The target was the cell division protein SepF from a Thermoplasmatales archaeon.

Target sequence: MINMFGRQKKGYIDLEETGVEKKEEAKMYVRIAEVHKYEDLKELIKHVYEGNMLVMDISPVSADSIEVERIINEMKRVASDVNGDIVGIDRNRFMITPAGVKVDRRKLKTY

Starting nanobody, numbered sequentially along the chain: EVQLVESGGGVVQPGGSLRLSCVASRIDIGLLDIAWYRQTPGNQRDWLATISILGRSTYADSVKGRFTVSRDNAKNTVYLQMNSLRPEDTALYYCRDDLFDYWGQGTLVTVSS

All structures, and all verdicts on whether binding rose, fell or held, were computed rather than measured.

## Round 1: D28F

D28F replaced acidic Asp28 in the nanobody's CDR1 loop with an aromatic residue. The starting design, which served as the baseline, had no reliable pose, so Asp28 had no known partners. The predicted effect of D28F was to weaken binding. The variant had no reliable pose either, leaving the cause unclear.

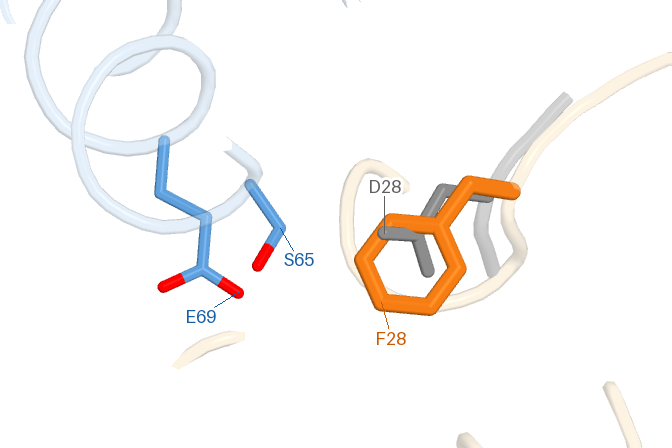
D28F near target Ser65 and Glu69, with the old binder overlaid on the new pose (old side chain gray, new one orange, target residues blue). In every panel, a dashed line is a polar contact in that particular model; the description keeps to bonds found in a majority of the models.

## Round 2: L54S

L54S exchanged hydrophobic Leu54 in CDR2, whose contacts were unknown, for a small polar residue. Following L54S, predicted binding was reduced. Losing nonpolar surface may have mattered, but no dependable pose emerged to support that.

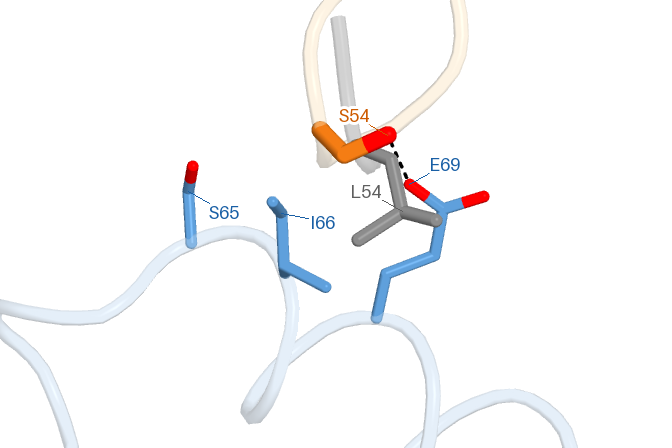
L54S near target Ser65, Ile66 and Glu69, with the old binder overlaid on the new pose.

## Round 3: F100W

F100W enlarged the aromatic side chain of Phe100 in CDR3, another residue without assignable contacts. The computed call on F100W was worse. Placement stayed uncertain, so no particular interaction could be blamed.

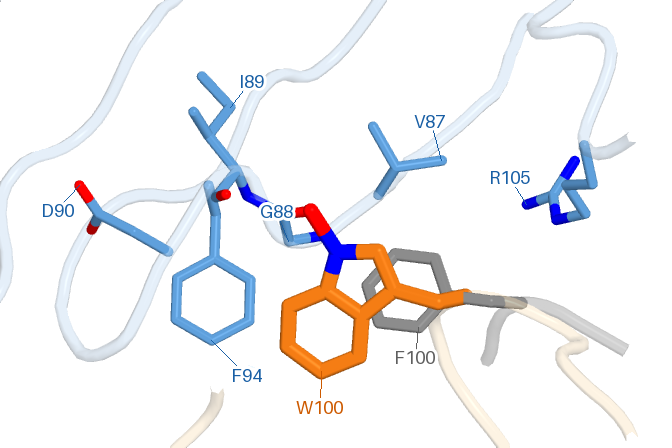
F100W near target Val87, Asp90, Phe94 and Arg105, with the old binder overlaid on the new pose.

## Round 4: T50D

T50D put a negative charge in place of CDR2's Thr50, whose partners were likewise unknown. Under T50D, modelled affinity went down. The complex remained too ill-defined to show why.

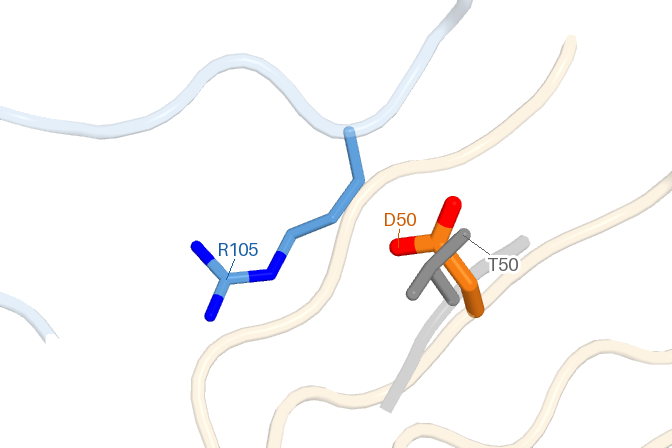
T50D beside target Arg105.

## Round 5: T50Q

T50Q gave the same position a longer, neutral amide. In a word, the prediction for T50Q was worse. There was again no trustworthy pose, though charge alone could not explain both losses. Threonine's compact, branched shape may have suited the site.

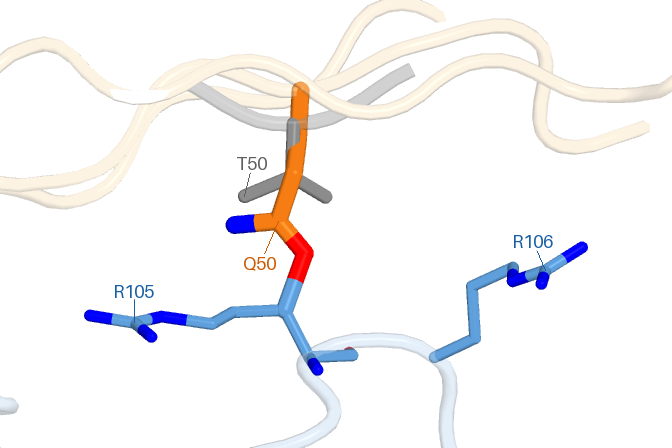
T50Q beside target Arg105 and Arg106.

## Round 6: F100N

F100N swapped the ring of Phe100, still without known partners, for a small polar amide. The F100N variant showed improved predicted binding and became the baseline.

The nanobody now had an interpretable pose, yet Asn100 made no consistent contact with SepF, so the benefit was probably indirect. Since tryptophan had done worse, a bulky aromatic here may have hindered CDR3 from settling against the target.

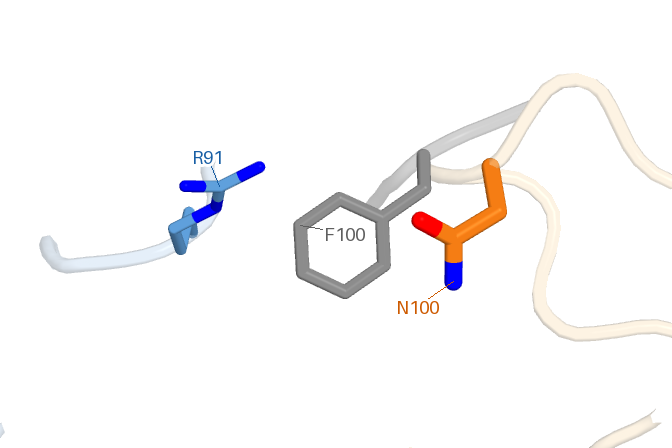
F100N beside target Arg91.

## Round 7: D33F+S52E+L54E

This round removed one acid from CDR1 and added two to CDR2. In the baseline, Asp33 formed a salt bridge with target Arg105, and Ser52 rested against the same arginine. Leu54 packed against target Lys76, Asp85 and Ile86. Together, the substitutions were predicted to weaken binding severely.

The defined pose disappeared. Phenylalanine could not preserve the salt bridge, and Glu54 would have brought negative charge near target Asp85. Either could have hurt, but the three effects could not be separated.

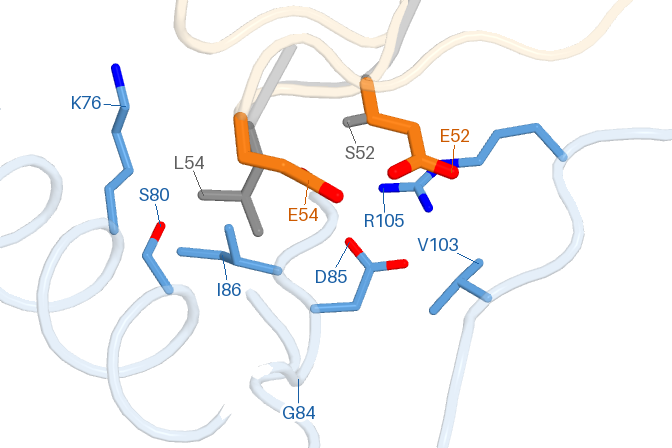
L54E and S52E overlaid on the earlier pose, near target Lys76, Asp85, Ile86 and Arg105.

## Round 8: G30S+R56K+T58Q

These substitutions touched CDR1 and CDR2. Gly30 had only grazed target Lys76, and Thr58 had only grazed target Arg106. Arg56 hydrogen-bonded to the backbone of target Gly84 but lay close to the like-charged target Lys102. Following G30S+R56K+T58Q, predicted binding was enhanced, and all three entered the baseline.

Ser30 made a backbone hydrogen bond with Lys76. Lys56 kept the bond to Gly84 and, although still positive, no longer sat close to Lys102. Gln58 packed against target Asp104 and Arg105, hydrogen-bonding to Asp104 and to the Arg105 backbone. Glutamine reaches farther than threonine and can both donate and accept hydrogen bonds, which plausibly suited this charged loop. Still, the credit belonged to the trio as a whole.

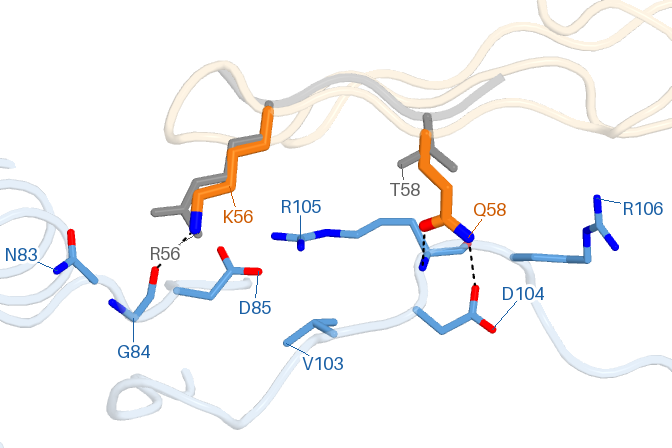
R56K and T58Q near target Gly84, Asp104, Arg105 and Arg106.

## Round 9: L31I+L54F+D101E

Here each residue kept its broad chemical character but changed shape. Leu31 in CDR1 had leaned on target Ile72 in a helix, and Leu54 on target Lys76, Asp85 and Ile86. Asp101 in CDR3 had no lasting target contact. The computed call on this combination was much worse.

No reliable pose remained. Shifting a branch point or adding a ring can spoil close packing even when hydrophobicity is preserved, but this round alone could not identify the culprit.

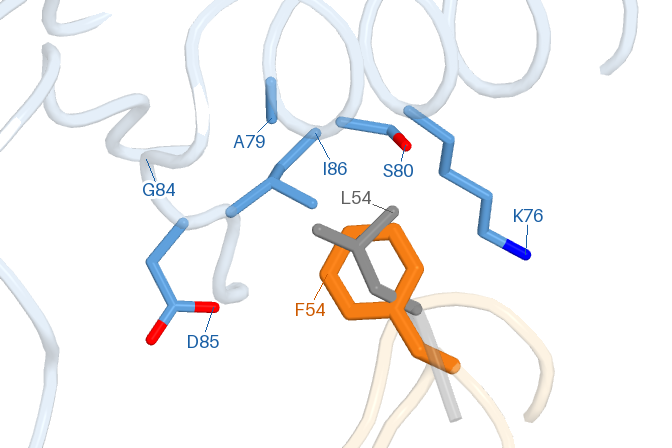
L54F near target Lys76, Ala79, Ser80, Asp85 and Ile86.

## Round 10: D33W

D33W placed a large indole where Asp33 had paired with target Arg105. Under D33W, modelled affinity fell steeply. The nanobody could no longer be placed with confidence. Tryptophan can stack against arginine, but here it apparently could not replace the salt bridge. Lost charge and added bulk were both possible causes.

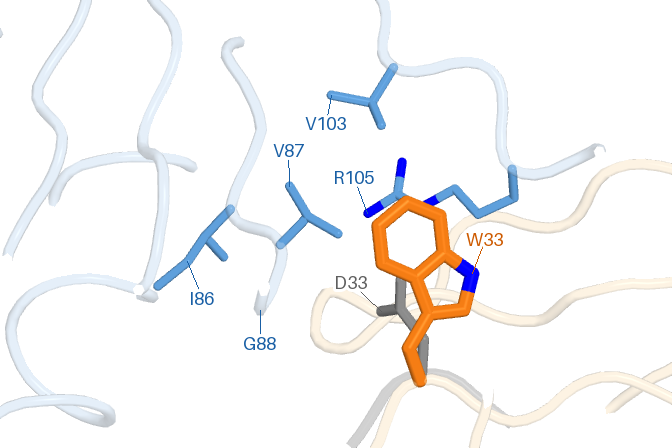
D33W overlaid on the earlier pose, near target Ile86, Val87, Gly88 and Arg105.

## Round 11: D33N

D33N nearly preserved the size and shape of Asp33 while neutralizing the group that paired with target Arg105. Summed up briefly, the prediction for D33N was far worse.

The pose dissolved again, and this time bulk was no explanation. Phenylalanine, tryptophan and asparagine all lacked the negative charge, so the salt bridge was probably an anchor of the interface.

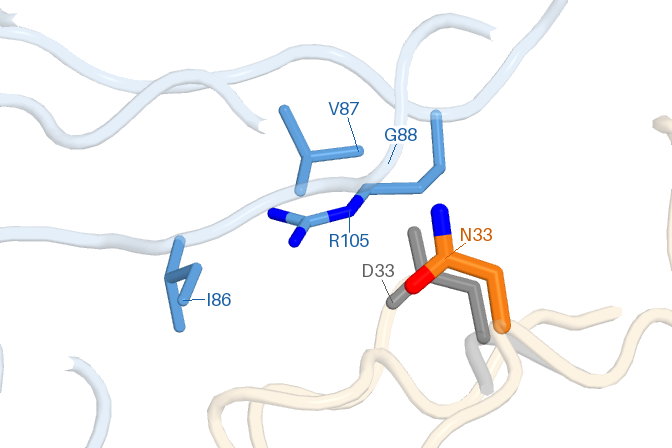
D33N overlaid on the earlier pose, near target Val87, Gly88 and Arg105.

## Round 12: L54Y

L54Y introduced a phenol ring where Leu54 nestled between the target helix bearing Lys76 and the strand bearing Asp85 and Ile86. The L54Y variant showed greatly reduced predicted binding. It had no dependable pose. The long, flat ring may have fitted poorly, or its hydroxyl may have lacked a partner.

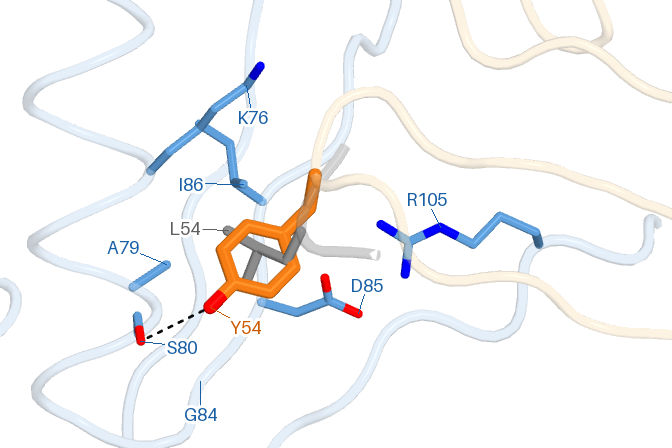
L54Y near target Lys76, Ala79, Ser80, Asp85 and Ile86.

## Round 13: L54F

L54F, now on its own, put a ring without a hydroxyl against the same target residues. Its predicted effect was to weaken binding sharply.

The pose was lost once more, so tyrosine's hydroxyl was not needed to explain round 12. L54F also sufficed to account for round 9, leaving L31I and D101E unjudged. With serine and the glutamate-containing variant also losing, the site seemed to prefer a medium-sized aliphatic side chain.

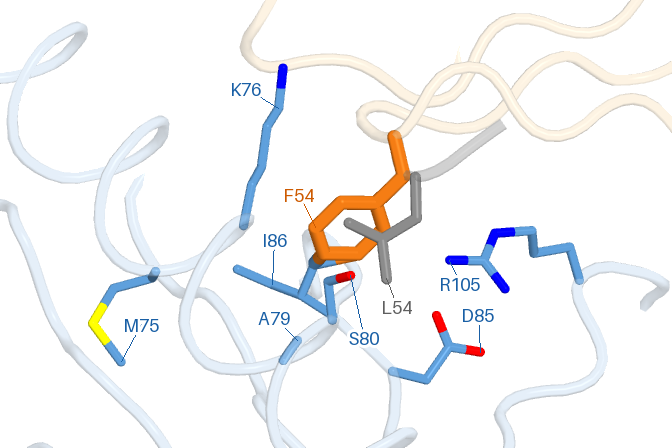
L54F near target Met75, Lys76, Ala79, Asp85 and Ile86.

## Round 14: S52Y+Y59A+D98R

This combination added a ring and removed another in CDR2, and reversed a charge in CDR3. Ser52 and Tyr59 had only brushed target Arg105 and Arg106, respectively, while Asp98 formed a salt bridge with target Lys107. Following S52Y+Y59A+D98R, predicted binding was drastically reduced.

No credible pose survived. Arg98 would have faced a run of three basic target residues, making repulsion a reasonable suspect. Crowding by Tyr52 or the loss of Tyr59 could also have contributed.

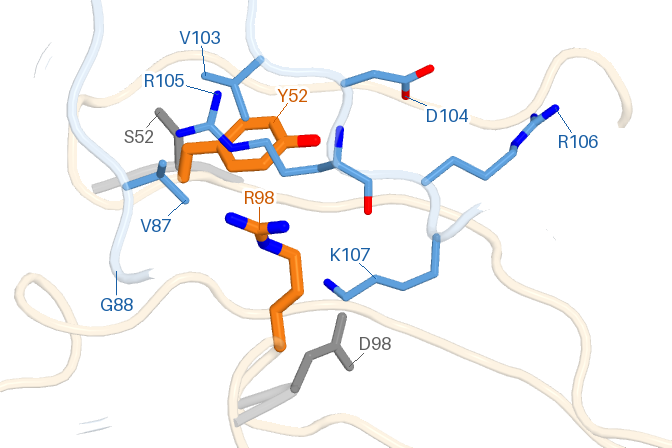
D98R and S52Y overlaid on the earlier pose, near target Asp104, Arg105, Arg106 and Lys107.

## Round 15: L99Q

L99Q made a hydrophobic CDR3 residue polar. Leu99 had lain along a target strand, against Gly88, Ile89 and Asp90. The computed call on L99Q was better, and it was carried forward.

Gln99 packed against target Gly88, Asp90 and Phe94 and hydrogen-bonded to the Asp90 backbone. The nanobody's Tyr102 also gained a hydrogen bond to target Arg91. Glutamine probably helped because it could still pack while satisfying a backbone group, which leucine's side chain cannot do.

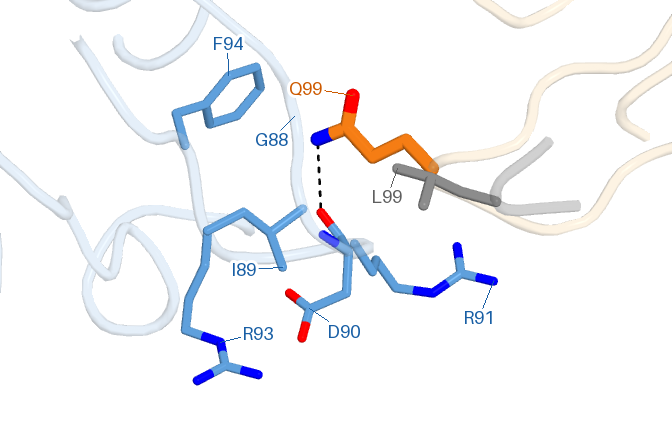
L99Q near target Gly88, Ile89, Asp90, Arg91 and Phe94.

## Round 16: D28N

D28N neutralized Asp28 in CDR1, which sat near the similarly charged target Glu69. Under D28N, modelled affinity held about steady, so the baseline kept Asp28.

Asn28 formed a hydrogen bond with Glu69. Trading repulsion for a bond looks favorable, and the contacts did not explain the lack of gain. Water may have screened the original repulsion.

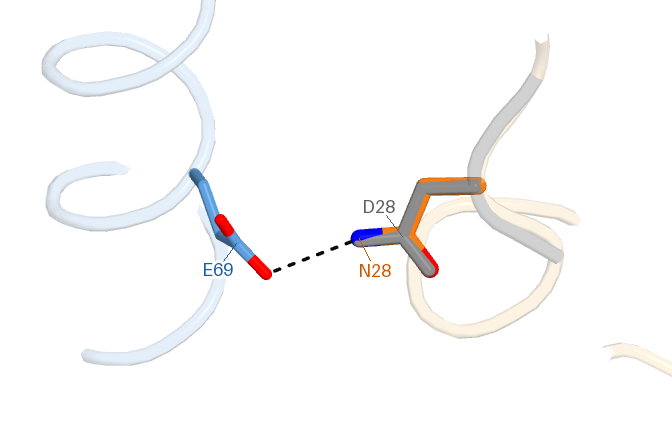
D28N beside target Glu69.

## The best design and what SepF favored

The best design came from round 15 and carried G30S+R56K+T58Q+L99Q+F100N. It was predicted to bind far better than the start, with moderate confidence in its interface.

Final sequence: EVQLVESGGGVVQPGGSLRLSCVASRIDISLLDIAWYRQTPGNQRDWLATISILGKSQYADSVKGRFTVSRDNAKNTVYLQMNSLRPEDTALYYCRDDQNDYWGQGTLVTVSS

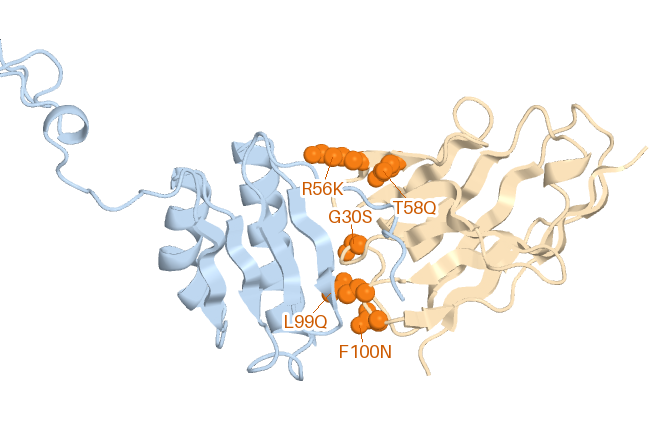
The final complex, with SepF pale blue, the nanobody pale orange and side chains that differ from the start as orange spheres.

The predictions favored two anchors most clearly: a negative charge at nanobody position 33, facing target Arg105, and leucine at position 54, between the target's helix and strand. Leu31 against target Ile72, and Ile53 against target Lys76, Ile86, Val87 and Phe94, extended the nonpolar packing, although neither was tested alone. The nanobody's Thr50, framework Trp47 and Asp98 lay against target Arg105, Arg106 and Lys107, respectively.

Around these contacts, the predictions favored polar residues able to hydrogen-bond, often through backbone groups. Gln99 had direct support, while Ser30, Lys56 and Gln58 were supported as a set. Position 100 did best with a small amide, which in the final model packed against target Arg91. Position 28 accepted aspartate or asparagine about equally.

The predictions argued against neutralizing Asp33 and against aromatic rings at position 54. More tentatively, they discouraged serine at 54, aromatics at 28 or 100, aspartate or glutamine at 50, and a positive charge at 98 facing SepF's basic loop.